# Fitting a minibinder to an AMP-binding enzyme domain

A surface that mixes oily side chains, charges and exposed backbone poses a chemical problem. A binder must cover the nonpolar patches without crowding them, while offering new partners to the polar groups it takes away from water. Here that surface belongs to an AMP-binding enzyme C-terminal domain-containing protein from rosids, and the binder is a helical chain of 83 residues.

Target sequence: MQVPPAELEHLLHTNPEIDDVAVVPYPDEEAGQIPMAFVVRKPGSNITAAQVMEFVAEQVSPYKKIRRVSFINSIPKSPSGKILRRELVAYALSNGSSKL

Starting binder: MPRAMRMFLEDLMEIHFSEVFDEYLRETPEPNADDFMRVLEEEWERLFVSNLSSELVKRWAREYFREVRDELERLFLRELRAQ

Folding the sequences together gives this model.
């Protein structure tokens, strides 16, 4: 599945319950990799993983769907402000059950 | 190695190279291809290989790095010139 992370990130940033987001590849036995979102909730938000996935699913074609969500306190960034996606992938691999 | 695993490793390496390159140039006044490739491989081991679920999958990730090593070194030199 080849969905650019930026498209999904831009979409998620339009959600008023979301403070920050990063999308990374996560391994999948059939697709090779699927989009996974790391979401920082706005203070006071109770948005759930299911609600995040539904928000995206309503607005994209089926192959662009976010299929895994994790909530974190902040998105790791370089000194220049770029998302450090490899740290998020490492976190996902260490905490998740990989199907590969 | 399964096609699914290779596709994931390809996407992961694109991210990995880009982020290591940026950090390396920021921290290294006199960049060196041999030194960069050492750092790239060490970080690949630390962040990804160490977190994979089985020795077979770890072996595939290491094989992938070896397969693309020369290409990555050439990419480093090209990207360094573009600075």
């Amino acid at each position: 599945m080849q969905v650019p992370p930026a498209e999904l990130e831009h979409l998620l940033h339009t959600n008023p319950e979301i403070d920050d987001v990063a999308v990374v590849p996560y391994p999948d036995e059939e697709a090779g990799q699927i989009p996974m979102a790391f979401v920082v909730r706005k203070p006071g938000s109770n948005i759930t993983a299911a609600q995040v996935m539904e928000f995206v699913a309503e607005q994209v074609s089926p192959y662009k769907k976010i299929r895994r969500v994790s909530f974190i306190n902040s998105i790791p960034k370089s000194p220049s402000g770029k998302i450090l996606r490899r740290e998020l992938v490492a976190y996902a691999l260490s905490n998740g059950s990989s199907k590969l | 190695m399964p096609r699914a695993m290779r596709m994931f490793l390809e996407d992961l390496m694109e991210i990995h190279f880009s982020e290591v390159f940026d950090e390396y140039l920021r921290e290294t006044p006199e960049p060196n291809a041999d030194d960069f490739m050492r750092v790239l491989e060490e970080e690949w081991e630390r962040l990804f290989v160490s977190n994979l679920s089985s020795e077979l999958v770890k072996r595939w990730a290491r094989e992938y790095f070896r397969e693309v090593r020369d290409e990555l070194e050439r990419l480093f030199l090209r990207e360094l010139r573009a600075q």

Every structure and change in binding described here comes from computation, not from experiment. Each variant is made from, and compared with, the best design so far, called the incumbent. Replacements are always in the binder, and target residues are marked as such.

## The second helix and the loop beyond it

Problem: What does Phe48Leu, in the second helix, do to predicted binding?

Solution: It becomes much weaker, and the starting design remains the incumbent. Phe48 rests against target Arg86, Val89 and Ala90, whereas the leucine variant has no reliable bound arrangement. Leucine is also nonpolar, so the ring's size and flat shape probably matter.

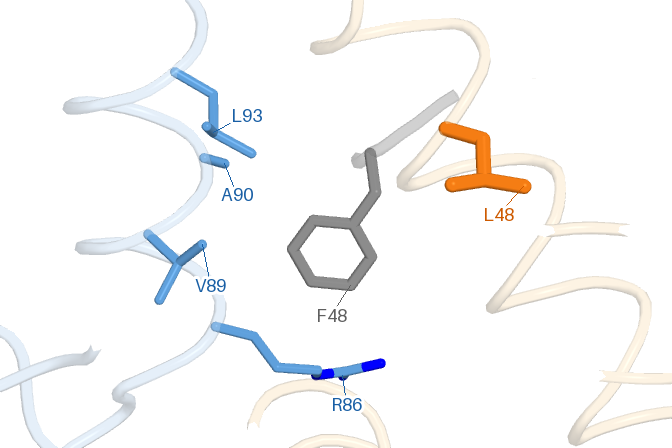
Phe48Leu beside target Arg86, Val89, Ala90 and Leu93, with the old side chain gray, the new one orange and target residues blue. Each close-up shows one of several predicted models, with close polar atoms joined by dashes; the text follows the consensus of the predictions, so the two can differ.

Problem: How does Ser53Lys fare in the loop after that helix?

Solution: Predicted binding is stronger, and this variant becomes the incumbent. Ser53 has no lasting contact. Lys53 lies against target Leu100, and their backbones form a hydrogen bond. The longer side chain may help hold the target's tail against the loop.

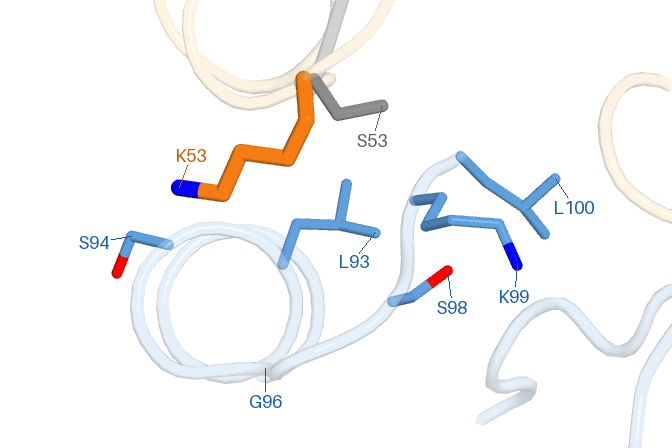
Ser53Lys near target Leu93, Ser98 and Leu100.

Problem: What happens when Phe48Tyr adds a hydroxyl to the ring?

Solution: The variant has weaker predicted binding, so Phe48 stays. Tyrosine still meets target Arg86 and Val89 but trades Ala90 for Leu93. The hydroxyl may be awkward to accommodate on this largely nonpolar patch.

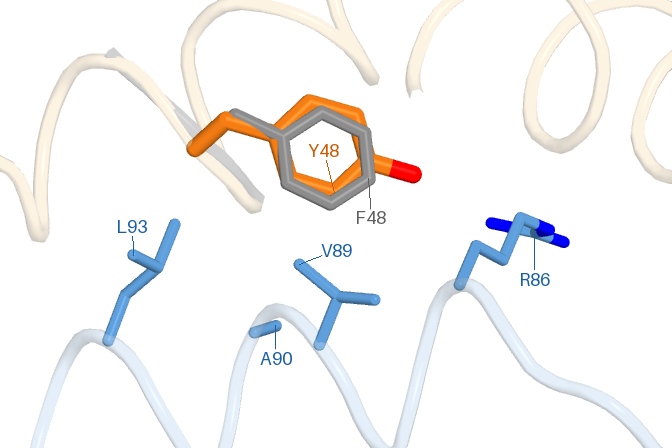
Phe48Tyr among target Arg86, Val89, Ala90 and Leu93.

Problem: What follows from Glu23Pro in the first helix together with Leu47Ile in the second?

Solution: Predicted binding weakens sharply, and neither is kept. Proline gives up Glu23's salt bridge to target Arg86, while isoleucine keeps Leu47's contact with that arginine but loses target Ala90. Proline also tends to distort helices, though this pairing cannot separate the causes.

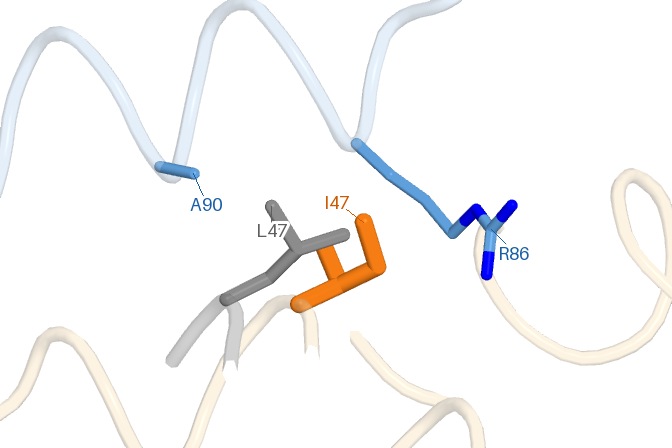
Leu47Ile next to target Arg86 and Ala90.

Problem: Just past the loop, in the third helix, what is the effect of Val57Tyr?

Solution: Stronger predicted binding makes this the new incumbent. Both side chains touch target Leu100, but with tyrosine present, binder Ser54 forms a backbone hydrogen bond to that leucine. Binder Lys53 also reaches target Ser98 and bonds to the backbone of target Leu93. The broad ring may steady the tail for its neighbours.

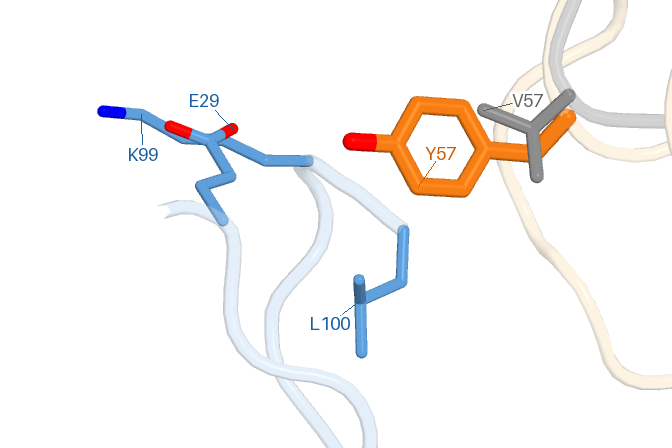
Val57Tyr with target Glu29, Lys99 and Leu100.

## The first helix and the surroundings of target Arg86

Problem: How do Ala4Arg and Phe8Leu perform together near the start of the first helix?

Solution: Predicted binding is much weaker, and the incumbent stands. Ala4 only grazes the target, while arginine hydrogen-bonds to the backbone of target Glu29 and Glu30. However, Phe8 spans target Pro25, Tyr26, Pro27 and Gln33, and leucine retains only Pro27. Lost ring coverage is a plausible cause, although neither replacement is tried alone.

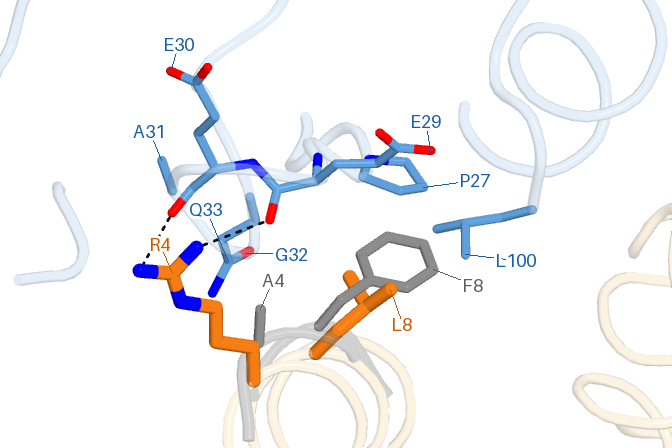
Phe8Leu and Ala4Arg near target Pro27, Glu29, Glu30 and Gln33.

Problem: What about Ala4Asn combined with Glu43Met in the second helix?

Solution: The pair is dropped, with far weaker predicted binding. Asparagine gains a hydrogen bond to the backbone of target Glu29. Uncharged methionine scarcely reaches target Arg86, with which Glu43 forms a salt bridge, and binder Phe8 loses part of its contact. Either replacement could be responsible.

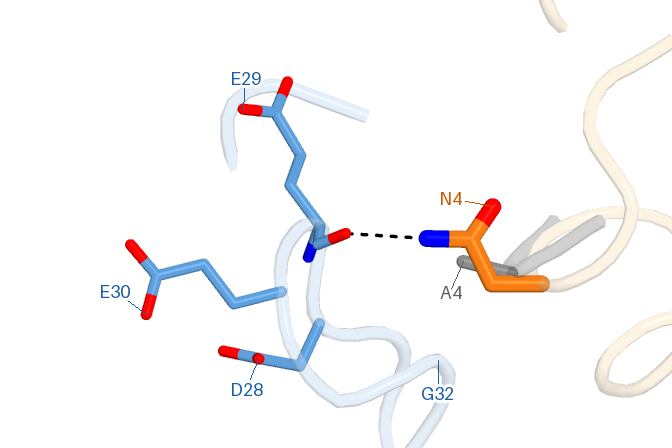
Ala4Asn beside target Asp28, Glu29, Glu30 and Gly32.

Problem: Glu23Gln keeps the side chain's shape and removes its charge, so how does it compare?

Solution: Predicted binding is weaker, and Glu23 remains. The salt bridge to target Arg86 becomes a neutral hydrogen bond, and some backbone bonds from the binder's loop disappear. With just this replacement made, the result suggests that the negative charge itself is useful.

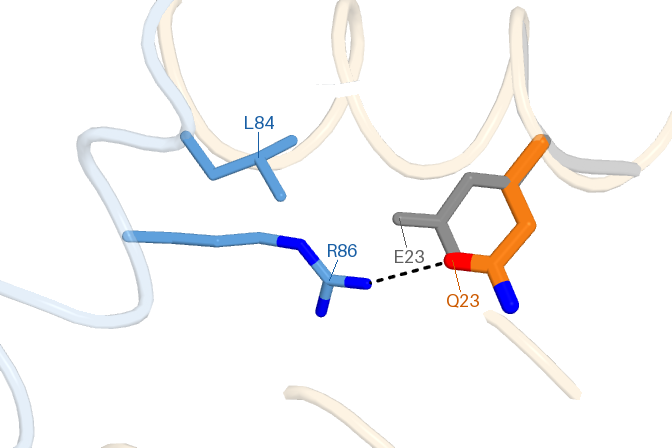
Glu23Gln near target Leu84 and Arg86.

Problem: What results from Leu12Tyr in the first helix plus Ser54Tyr in the loop?

Solution: Together they weaken predicted binding and are set aside. Leu12 touches target Val89. Tyr12 also reaches target Arg86, but binder Ile15 and Val20 lose contact with that arginine. Tyr54 meets target Lys99 and gives up serine's backbone bond to target Leu100. Either ring might be displacing useful contacts.

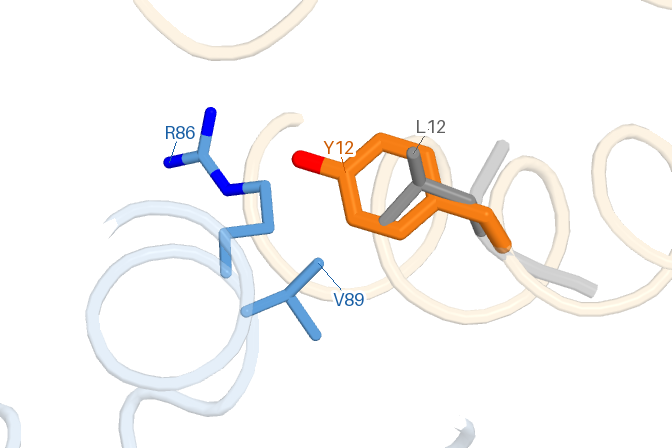
Leu12Tyr against target Arg86 and Val89.

## Nonpolar patches and their polar neighbours

Problem: In the loop, what does the extra bulk of Leu52Trp bring?

Solution: It brings much weaker predicted binding, so Leu52 stays. Leucine touches both target Leu93 and Leu100, while tryptophan keeps only Leu93. Binder Phe48, Asn51 and Lys53 also lose interactions with Leu93, suggesting that the large ring disturbs a closely fitted cluster.

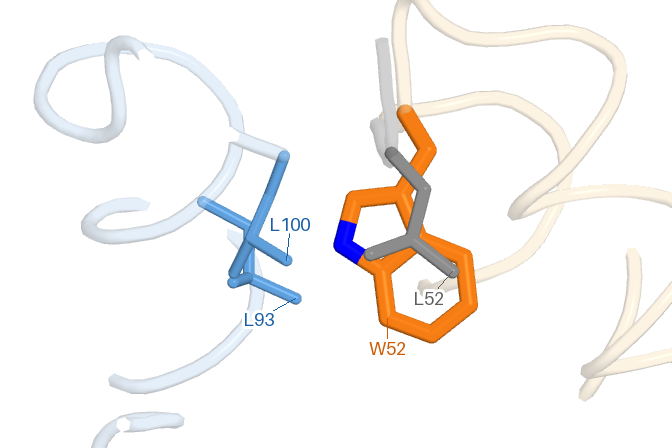
Leu52Trp with target Leu93 and Leu100.

Problem: How does the first helix respond to Asp11Ser with Leu12Phe?

Solution: Predicted binding weakens, leaving the incumbent in place. Serine preserves Asp11's hydrogen bond to target Gln33. Phenylalanine extends beyond target Val89 to Arg86, while binder Val20 and Phe48 lose that arginine. This resembles the Tyr12 variant and hints at crowding, though serine may contribute.

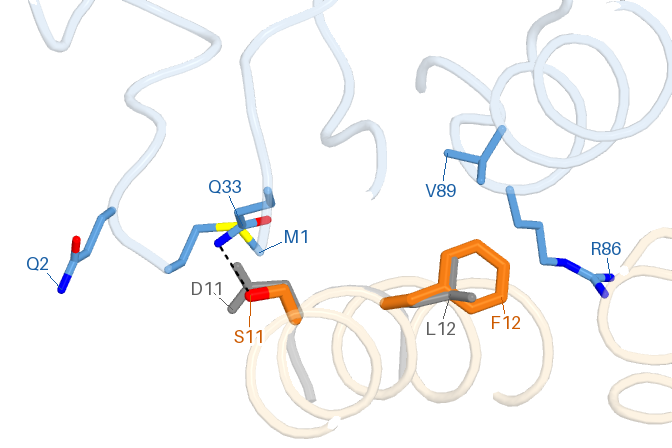
Asp11Ser and Leu12Phe near target Gln33, Arg86 and Val89.

Problem: In the same helix, what do Ala4Gly and Asp11Thr do?

Solution: Predicted binding is stronger, and both pass into the new incumbent. Glycine, like alanine, hardly touches the target. Threonine keeps the hydrogen bond to target Gln33 and adds contact with target Pro25, which suits a side chain bearing both a hydroxyl and a methyl. Binder Lys53 also gains a bond to the backbone of target Gly96. The credit belongs to the pair.

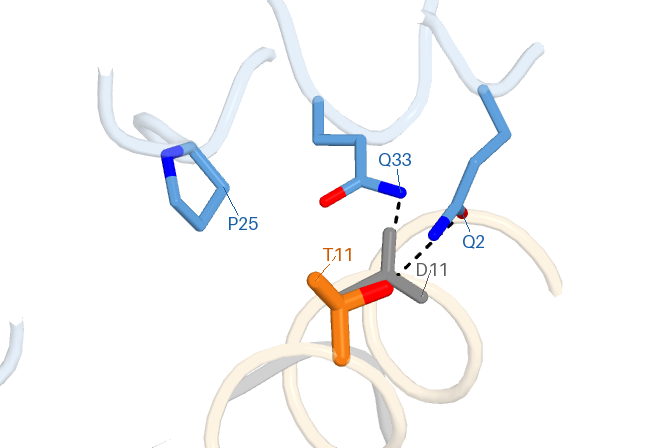
Asp11Thr beside target Gln2, Pro25 and Gln33.

Problem: What happens with Leu12Trp alone?

Solution: Predicted binding is far weaker, and the replacement is discarded. Beyond leucine's contact with target Val89, tryptophan reaches Pro25, Arg85 and Arg86. Meanwhile binder Ile15 loses both arginines, and binder Phe8 loses target Gln33. The ring seems to gain its contacts at its neighbours' expense.

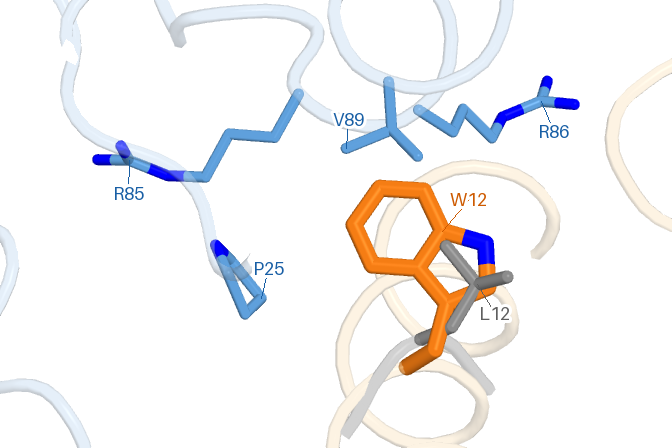
Leu12Trp among target Pro25, Arg85, Arg86 and Val89.

Problem: And what if that position shrinks, as in Leu12Val?

Solution: Predicted binding is about the same, so the incumbent keeps Leu12. Valine only brushes target Pro25 and Val89, and the second helix rearranges some contacts. This position apparently tolerates a little empty space better than extra bulk.

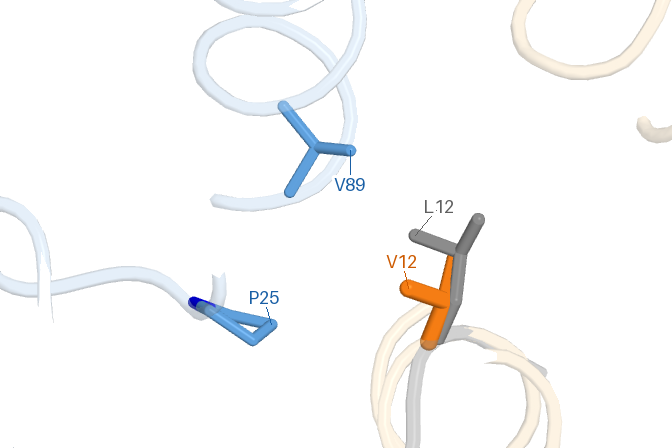
Leu12Val near target Pro25 and Val89.

Problem: Back in the loop, how does Lys53Leu fare?

Solution: Predicted binding becomes much weaker, and lysine is retained. In the incumbent, Lys53 hydrogen-bonds to the backbone of target Leu93, Ser94 and Gly96, lies against Ser98, and pairs its own backbone with that of Leu100. Leucine merely touches target Leu93. It lacks lysine's reach and amino group, which probably serve the carbonyls exposed where the target helix ends.

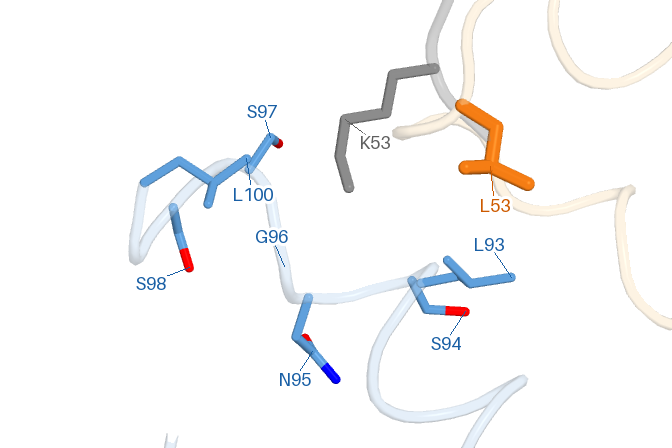
Lys53Leu beside the target stretch from Leu93 to Ser98, and Leu100.

## Along the first helix and across to the loop

Problem: What is the effect of Ile15Glu, midway along the first helix?

Solution: Much weaker predicted binding leaves Ile15 in place. Isoleucine nestles against target Pro25, Arg85 and Arg86, whereas the glutamate variant yields no dependable complex. Nearby arginines might seem to invite an acid, but this spot probably needs nonpolar contact with the proline and the arginines' carbon chains.

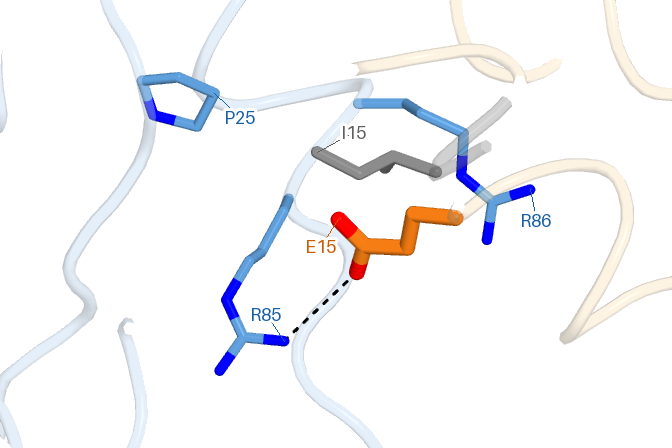
Ile15Glu near target Pro25, Arg85 and Arg86.

Problem: One turn farther along, what does Glu19Val do?

Solution: It greatly weakens predicted binding and is not carried forward. Glu19 touches target Leu84, hydrogen-bonds to the backbone of Arg85 and Arg86, and forms a salt bridge with Arg86. Valine only rests against that arginine, and binder Asp22 loses its salt bridge to target Lys82. The carboxylate likely caps the start of the target helix, a job valine cannot do.

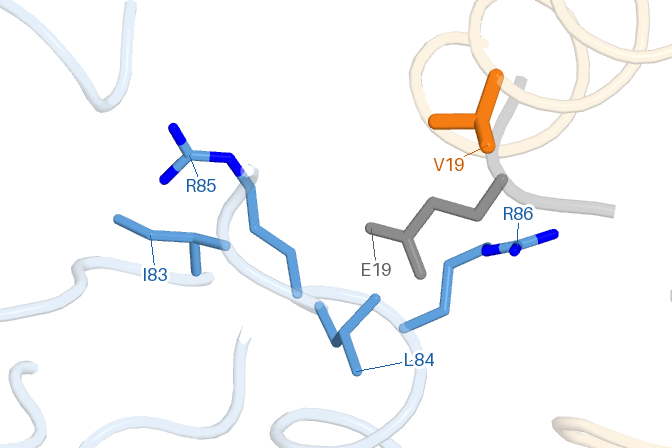
Glu19Val with target Ile83, Leu84, Arg85 and Arg86.

Problem: How does Met7Tyr in the first helix combine with Leu47Thr in the second?

Solution: Predicted binding is essentially unchanged, and the incumbent stays. Met7 touches target Met1 and Gly32, whereas tyrosine hydrogen-bonds to target Gln33 and the backbone of Met1 and Gln2. Threonine keeps contact with target Arg86 but loses Ala90. Gains and losses may cancel, or both may be minor.

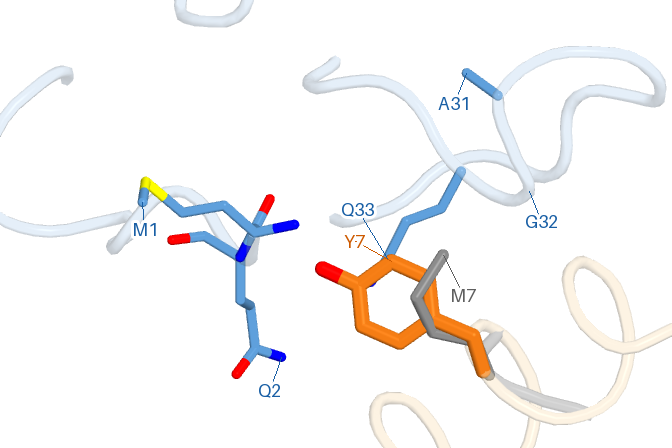
Met7Tyr near target Met1, Gln2, Gly32 and Gln33.

Problem: What comes of Gly4His in the first helix with Lys53Asn in the loop?

Solution: Predicted binding is far weaker, and neither is adopted. Histidine touches target Glu29, beyond glycine's reach, but asparagine makes no lasting contact in place of lysine's network along the target's tail. Asparagine may be too short, in keeping with serine's lack of contact there, though histidine's share is unknown.

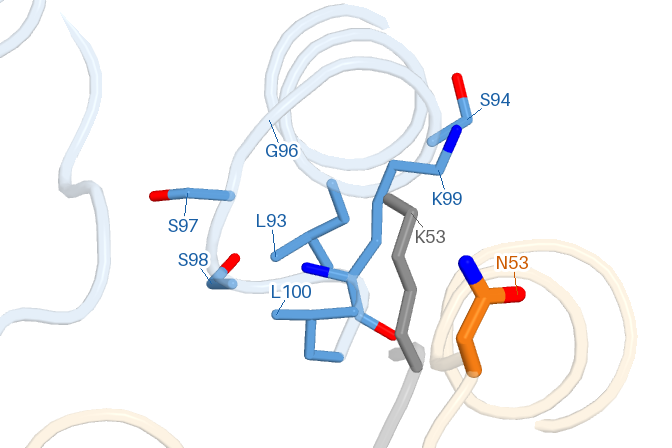
Lys53Asn near target Leu93, Ser94, Gly96 and Leu100.

## The assembled interface

The best design carries Ala4Gly, Asp11Thr, Ser53Lys and Val57Tyr. Its predicted binding is much stronger than that of the starting design, and its interface is modelled with confidence.

Final binder: MPRGMRMFLETLMEIHFSEVFDEYLRETPEPNADDFMRVLEEEWERLFVSNLKSELYKRWAREYFREVRDELERLFLRELRAQ

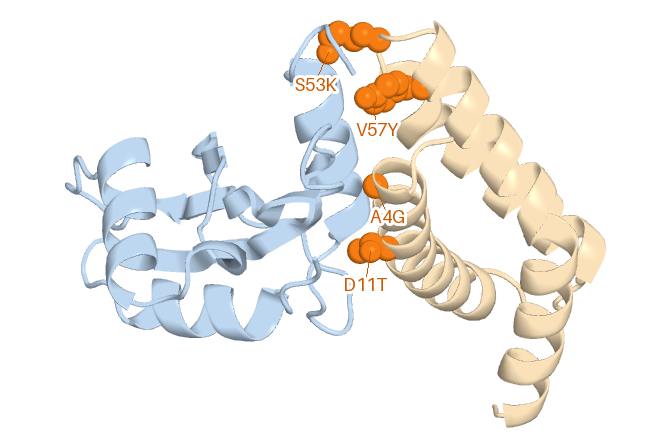
The whole final complex, with the target pale blue, the binder pale orange and the side chains that differ from the start as orange spheres.

## What this target wants

The predictions favor a closely fitted nonpolar centre. Binder Phe48 covers target Arg86, Val89 and Leu93, and does better than leucine or tyrosine. Position 15 suits isoleucine rather than an acid, position 12 takes leucine or valine, and position 52 prefers leucine to tryptophan. Binder Phe8 covers target Pro25 through Pro27, although the evidence for its ring comes from a paired replacement.

Around target Arg86, the predictions favor well-placed negative charge. Binder Glu19 meets both backbone and side chain, Glu23 does better than its neutral counterpart, and Glu43 supplies another salt bridge whose value is not isolated.

Along the target's tail, they favor a long hydrogen-bond donor, binder Lys53, with Tyr57 against target Leu100. Near target Pro25, Gly32 and Gln33, binder Gly4 and Thr11 are favored as a pair.

The changes to avoid, on these predictions, are rings at position 12, tryptophan at 52, charge at 15, loss of the acids at 19 and 23, and shorter side chains at 53. An added contact is of little use when it displaces those its neighbours already make.